# Fitting a nanobody to a mixed surface on an SseB domain protein

A site that mixes oily side chains with charged ones poses a double problem. A binder has to cover the nonpolar surface closely enough to displace water, while leaving nearby charges and backbone groups either hydrated or suitably paired. The target here, an SseB protein N-terminal domain-containing protein from Streptomycetaceae, presented such a site, assembled from helices, strands and loops.

Target sequence: MELTAEIAAIRAGGGDPARLVGEFRRTALFVPFAVGDDGSHEGLMSAVTGGIRWFYAFTDEQALARFAVARADADRSWEYLSILGARLTDAVIPLVDGPAGVAVNVADEDGSMFFPPVSGIVPDAYAVDVDPAGAA

Starting nanobody (VHH) sequence: QVQLVESGGGLVQAGGSLRLSCAASGFTFTWYLMGWYRQAPGKQRELVAAIDIGGSTDYADFVEGRFTISRGNAKNTVYLQMNSLSVEDTAVYYCATRNAFQIDPSNYYWGQGTQVTVSS

Backbone model:
């Protein structure tokens, strides 16, 4: 089942969280670059809330376009990385200072989903729910 | 099946303390936010305290520093330490949970509740 279908199932009060996470990991996501004042890329676009850095990711270009409209920034060319969810959690997040997760389709009121930095989603060394002494 | 079982309620004199526990099963505990709610007779159920997946806490204004929520992830249990209790704290206290994947989830799971009665 596609990631958007698993998201809809969870949001409807059904669905299976393990399937949701599995489908997220197998989905190629569009992650926009943050741009600096000089127009250079300043890494992947993210926001910090509640002590967690959330990378913005989109299931297709239409979802990214809705985000661009919501930010009143649809006129510029949006550059993005296409990357599997698994690569975000297993390769990108370990390189970030502090806990990080992935926010999918945030401009879609009924289609958004957040993948937090917890055991089973990110590597245990980077999970906020794992006590380092108790990780064994 | 999500199951939440509260314990630790009872009768206590004003100024006293109680510690509530909520044992959780049937789900990946660390993928869920936990909270305590209460409902006094004739009143609406209200949030008392919440704790997120990373341990960040939020308290209702009426708590005024008297209560502490915590979670023991290894034990799949959330706690509410209640100090300096007054008669206004008399209510049924409910453990509640919801998944951490949504900001505004439509589905909450509730325990059966535990009675807290504070005598003057």
């Amino acid at each position: 089942m596609e990631l958007t279908a698993e998201i809809a199932a969870i949001r409807a009060g059904g669905g299976d969280p393990a399937r949701l996470v599995g489908e997220f990991r197998r989905t190629a996501l569009f992650v926009p670059f943050a741009v600096g004042d000089d127009g250079s890329h300043e890494g992947l676009m993210s926001a910090v809330t509640g002590g967690i850095r959330w990378f913005y990711a989109f299931t297709d270009e239409q979802a990214l376009a809705r985000f661009a409209v919501a930010r009143a920034d649809a006129d510029r060319s949006w550059e993005y990385l296409s990357i599997l969810g698994a690569r975000l959690t297993d390769a990108v997040i370990p390189l970030v200072d502090g806990p990080a997760g992935v926010a999918v389709n945030v401009a879609d009121e009924d289609g958004s989903m957040f993948f937090p930095p917890v055991s089973g989603i990110v590597p245990d060394a980077y999970a906020v729910d794992v006590d380092p002494a108790g990780a064994a | 099946q999500v199951q939440l079982v509260e314990s630790g309620g009872g009768l206590v004199q004003a100024g006293g303390s109680l510690r509530l526990s909520c044992a959780a099963s049937g789900f990946t505990f660390t993928w869920y936010l936990m909270g305590w709610y209460r409902q006094a007779p004739g009143k609406q159920r209200e949030l008392v305290a919440a704790i997120d997946i990373g341990g960040s806490t939020d308290y209702a204004d009426f708590v005024e520093g008297r209560f502490t929520i915590s979670r023991g992830n290894a034990k799949n249990t959330v706690y509410l330490q209640m100090n300096s209790l007054s008669v206004e704290d008399t209510a049924v206290y409910y453990c509640a949970t919801r998944n951490a994947f949504q900001i505004d989830p439509s589905n909450y799971y509730w325990g059966q509740g535990t009675q807290v009665t504070v005598s003057s």

All structures and binding effects described here were computed, and it would take experiments to confirm them. Residues are numbered sequentially along each chain, without an antibody numbering scheme.

In the starting model, all three of the nanobody's binding loops, CDR1, CDR2 and CDR3, met the target. Each mutant carried one substitution and was compared with the baseline, the best design up to that point. A substitution was carried forward only when its mutant became the new baseline.

## CDR3 against the target's strand and helices

Predicted binding after F to I at position 101 was far weaker. In CDR3, F101 had rested against the target's L20, V21, M113, F115, P116 and I121, and its backbone had formed a hydrogen bond with that of target F114. With isoleucine, the nanobody could not be placed reliably on the target. Isoleucine is also hydrophobic, so the loss suggested that this pocket needed the size and flat shape of the phenyl ring.

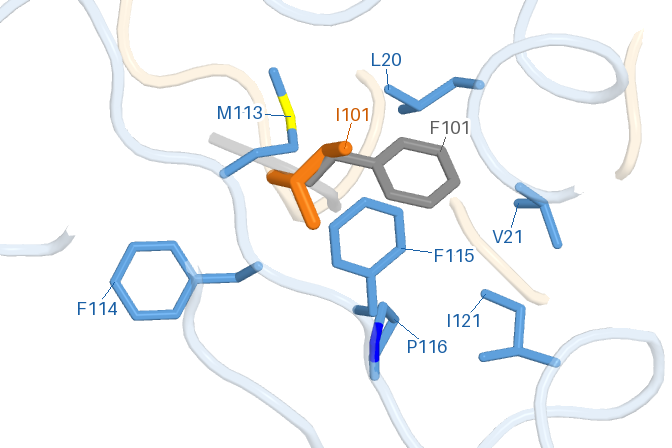
F to I at position 101, overlaid on the baseline pose near target L20, V21, M113 and F115, with the old side chain gray, the new one orange and target residues blue. In every panel, a dashed line is a polar contact in that particular model; the text goes by what most predictions agree on, which may be fewer bonds.

When the binder underwent A to N at position 100, its complex with the target was predicted to form much less readily. This CDR3 alanine had only grazed the target's F114 and P116, yet the mutant had no convincing bound arrangement. A larger, polar amide may have been hard to accommodate beside those nonpolar residues. Light contact did not mean that a position was free to change.

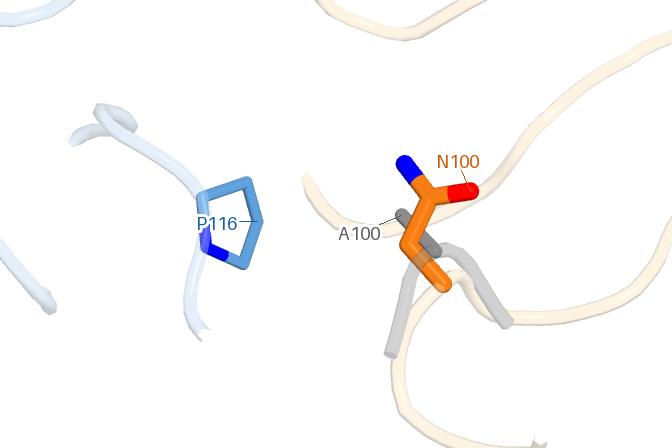
A to N at position 100, overlaid on the baseline pose beside target P116.

The next mutant carried N to L at position 107; its modelled target binding was greatly diminished. N107, further along CDR3, had brushed the target's R11, A12 and G13, where a helix gives way to a loop. No dependable complex emerged with leucine. Helix ends often expose backbone groups that an amide can pair with and leucine cannot, which may explain the loss.

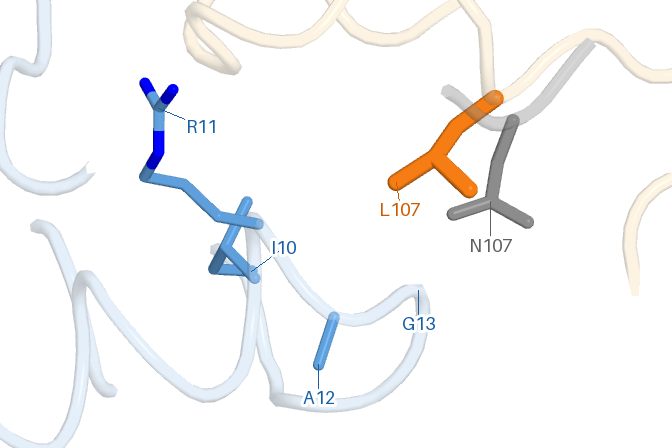
N to L at position 107, superimposed on the baseline pose near target I10, R11, A12 and G13.

N to F at position 99, applied to the starting design, yielded a tighter predicted binder. In CDR3, N99 had scarcely reached the target's I10, whereas F99 lay against I10, P17 and L20. The ring probably helped by covering a hydrophobic patch that the short amide had left open. Its neighbors adjusted: binder F101 gained packing against target F114 but left L20 and V21, and binder W31 lost its packing against target V118. This mutant became the baseline.

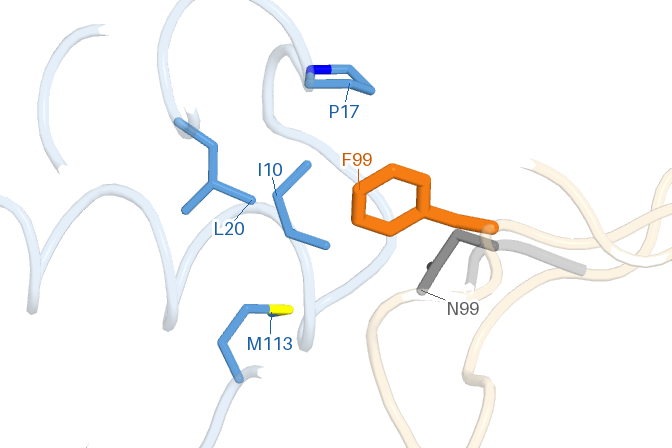
N to F at position 99, with target I10, P17, L20 and M113.

In silico, F to M at position 101 sharply lowered affinity for the target. In the new baseline, F101 had sat among the target's M113, F114, F115, P116 and I121, and methionine left the binding geometry uncertain. Although methionine can bend to fit many cavities, its flexible chain apparently could not replace a rigid aromatic face.

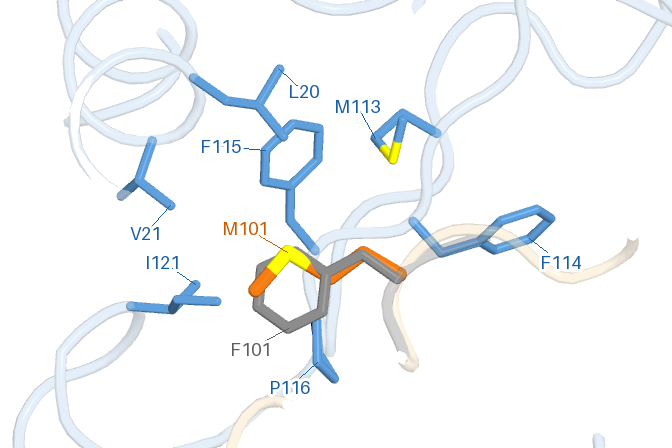
F to M at position 101, with target M113, F114, F115, P116 and I121.

## Around the target's loops and R11

For W to Y at position 31, computed binding to the target was far lower. The CDR1 tryptophan had spanned the target's P17, A18, V21, G120 and I121 while hydrogen bonding to the backbone of S119. The tyrosine mutant had no trustworthy placement. Tyrosine is also aromatic and can donate a hydrogen bond, but its smaller ring and differently placed donor probably could not do both jobs here.

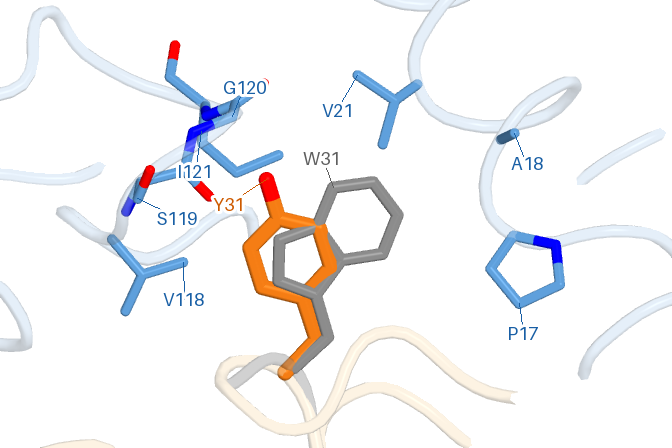
W to Y at position 31, overlaid on the baseline pose near target P17, V21, S119 and I121.

Binding after D to Y at position 104 was predicted to be weaker. D104, in CDR3, had made no consistent contact with the target, and tyrosine only skimmed the target's R11. The visible losses lay nearby: binder Q102 no longer rested against R11, and binder S106 lost its hydrogen bond to the R11 backbone. The bulky ring may have disturbed this stretch of the loop, and removing a negative charge near arginine may have added to the cost.

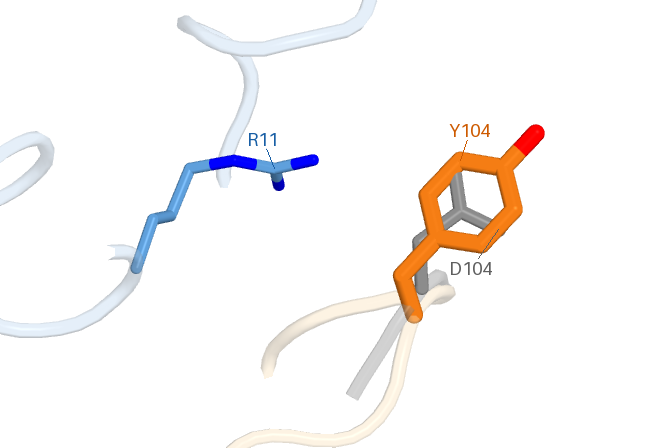
D to Y at position 104, beside target R11.

When the binder underwent I to Y at position 53, the complex was expected to form more readily. In CDR2, I53 had touched the target's P116 and V118. Tyrosine kept these contacts and extended to the target's I52 and V128, so the gain plausibly came from burying more nonpolar surface. Y53 joined F99 in the baseline.

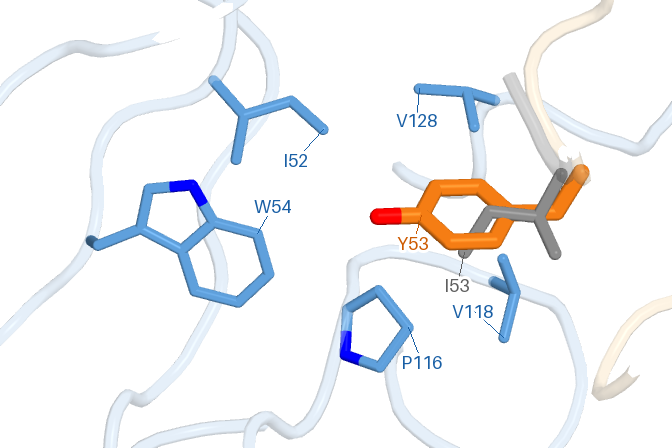
I to Y at position 53, with target I52, W54, P116, V118 and V128.

In the mutant with Y to H at position 53, predicted target binding was greatly diminished. Histidine still met the target's P116 and V118 but no longer reached I52 or V128, and new packing between binder Q102 and target M113 did not compensate. Histidine is shorter and more polar than tyrosine, and both properties probably counted against it on this oily patch.

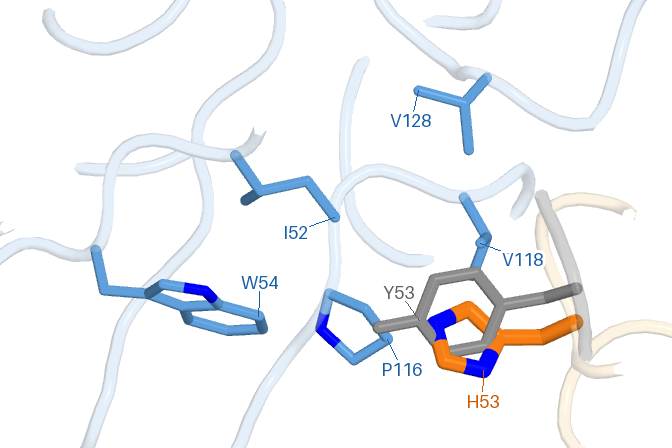
Y to H at position 53, with target I52, W54, P116, V118 and V128.

## The hydrophobic pocket and the acidic edge

F to V at position 101, applied to the baseline, yielded a much looser predicted binder. F101 had contacted the target's M113 through P116, along with V118 and I121, and no reliable complex was obtained with valine. Like isoleucine, valine branches close to the backbone, and it is shorter still, so it probably left much of the pocket empty.

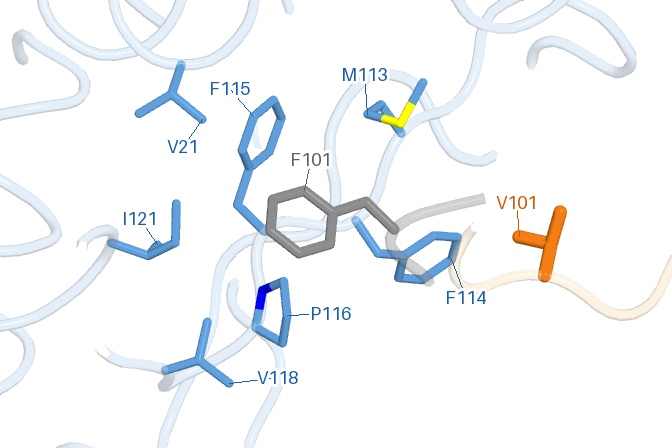
F to V at position 101, superimposed on the baseline pose near target M113, F115, P116 and I121.

In silico, T to H at position 30 lowered affinity by a large margin. T30, in CDR1, had both leaned on and hydrogen bonded to the target's D129. Histidine kept both interactions and added packing against target S119, so the contacts did not explain the result. An added contact was no guarantee of a better design.

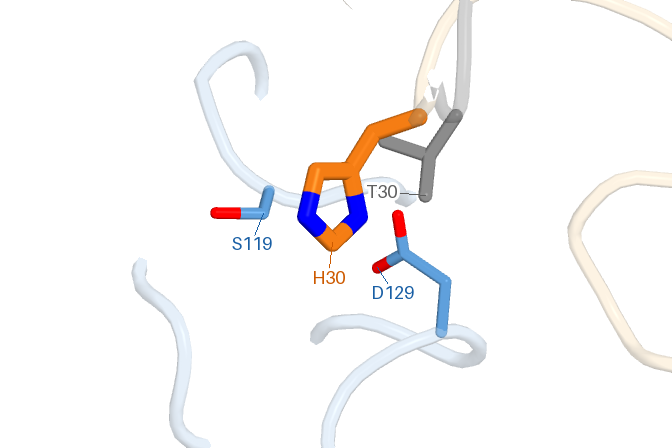
T to H at position 30, with target S119 and D129.

For F to Y at position 101, modelled binding was far lower. Phenylalanine had nestled against the target's F115, P116, I121 and their neighbors, whereas the tyrosine mutant could not be positioned with confidence. The two residues differ only by a hydroxyl group. The pocket probably lacked either the room for that group or a hydrogen bonding partner for it.

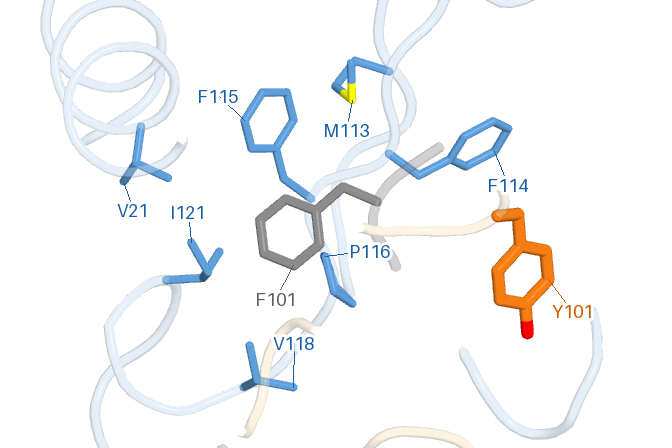
F to Y at position 101, overlaid on the baseline pose near target V21, F115, P116 and I121.

Predicted binding after F to E at position 101 was much weaker. In place of the ring's hydrophobic packing and the backbone hydrogen bond to target F114, there was no well-defined interface to inspect. Glutamate would have had to shed its water to enter a pocket with no compensating positive charge, which was a likely cause.

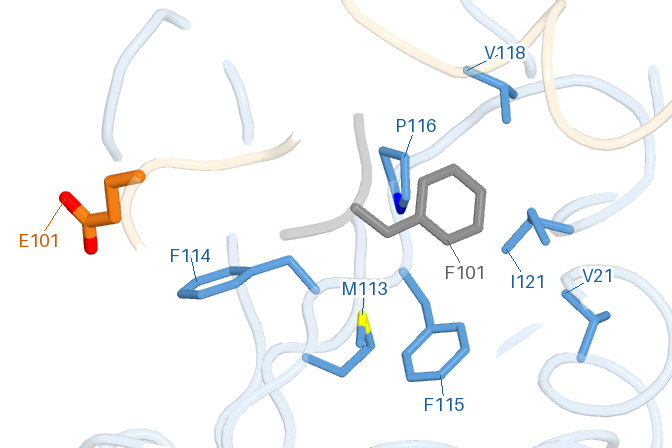
F to E at position 101, set on the baseline pose near target M113, F114, F115 and V118.

## CDR3 beside the target's I10, R11 and F114

When the binder underwent F to L at position 99, its complex was predicted to form less readily. Leucine retained the contacts with the target's I10 and P17 but lost L20. Binder F101 regained target L20 and V21 while giving up F115, and binder Q102 picked up target M113. The smaller side chain seemed to cover the patch only partly, and the adjustments around it did not restore the difference.

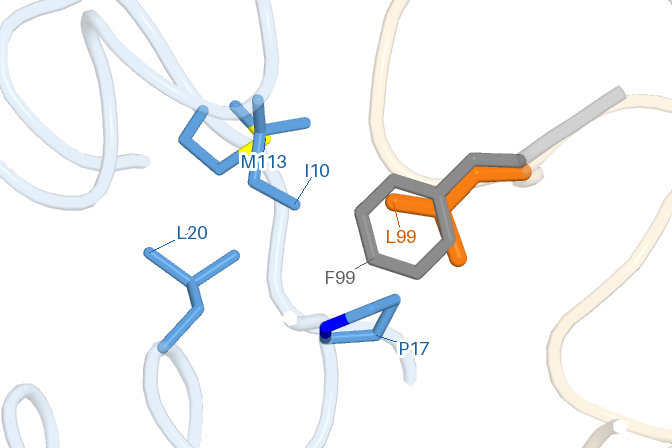
F to L at position 99, with target I10, P17, L20 and M113.

Another mutant carried Q to W at position 102; its computed target binding was severely diminished. Q102 had lain against the target's R11, and with tryptophan no credible binding mode was found. Tryptophan can stack well on arginine, but here its bulk may have crowded the loop immediately beside binder F101.

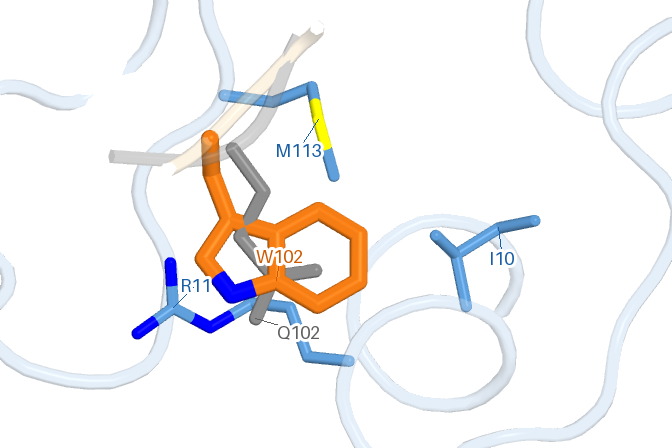
Q to W at position 102, with target I10, R11 and M113.

F to M at position 99, applied to the baseline, yielded a far looser binder in the predictions. The ring had covered the target's I10, P17 and L20, whereas the methionine mutant had no settled position on the target. Together with leucine, this suggested that a broad, rigid ring suited the patch better than an aliphatic chain. The contacts did not explain why methionine was so disruptive when the original asparagine had allowed a defined complex.

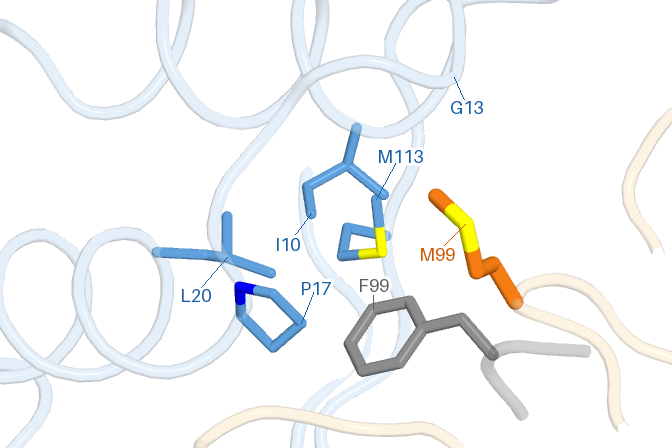
F to M at position 99, overlaid on the baseline pose near target I10, G13, P17 and L20.

In silico, I to P at position 103 raised affinity for the target. Proline rested against the target's F114, as isoleucine had. Further along CDR3, binder N107 switched its hydrogen bond from the backbone of target G13 to that of R11. Because proline restricts backbone motion, it may have held the loop in a shape suited to binding, although the contacts alone did not establish this. The substitution was kept.

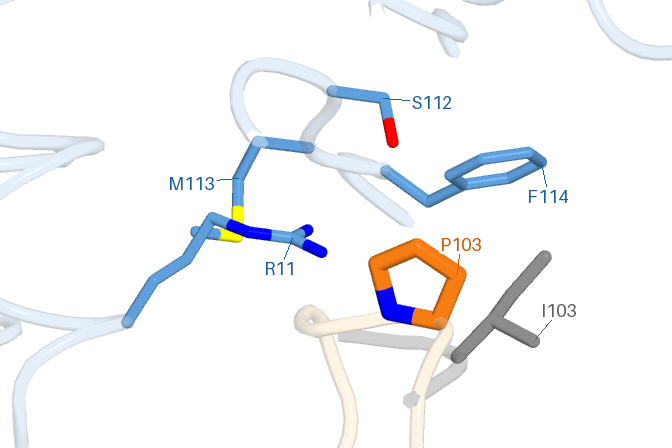
I to P at position 103, with target R11, S112, M113 and F114.

## The interface as a whole

The best design combined N to F at position 99, I to Y at position 53 and I to P at position 103. Its predicted binding was far better than that of the starting nanobody, and its interface was modelled with confidence.

Final nanobody sequence: QVQLVESGGGLVQAGGSLRLSCAASGFTFTWYLMGWYRQAPGKQRELVAAIDYGGSTDYADFVEGRFTISRGNAKNTVYLQMNSLSVEDTAVYYCATRFAFQPDPSNYYWGQGTQVTVSS

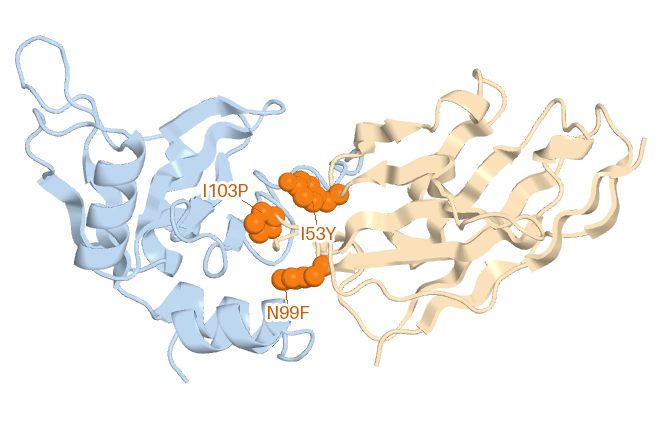
The whole final complex, with the target pale blue, the binder pale orange and the substituted side chains Y53, F99 and P103 as orange spheres.

The predictions favored a binder that matched a particular aromatic side chain to each nonpolar patch. Position 101 called for phenylalanine, set against the target's M113 through P116, V118 and I121, with its backbone paired to F114. Position 31 favored tryptophan, which linked the target's helical P17 and V21 to its loop around S119. Phenylalanine at position 99 covered the target's I10, P17, L20 and M113, and tyrosine at position 53 reached from target P116 and V118 to I52 and V128.

Around these rings, the predictions favored compact or polar residues: alanine at position 100, proline at 103 against target F114, and threonine at 30 against target D129. Binder Q102, D104 and N107 gathered around the target's R11. In the final model D104 formed a salt bridge with that arginine, although it also lay near the like charge of target D110.

The changes to avoid were aliphatic, hydroxylated or charged replacements at position 101, smaller rings at 31 and 53, and nonaromatic side chains at 99. The bulkier or oilier residues tried at 30, 100, 102, 104 and 107 were also disfavored. Added bulk improved predicted binding only where it reached more of the target's nonpolar surface.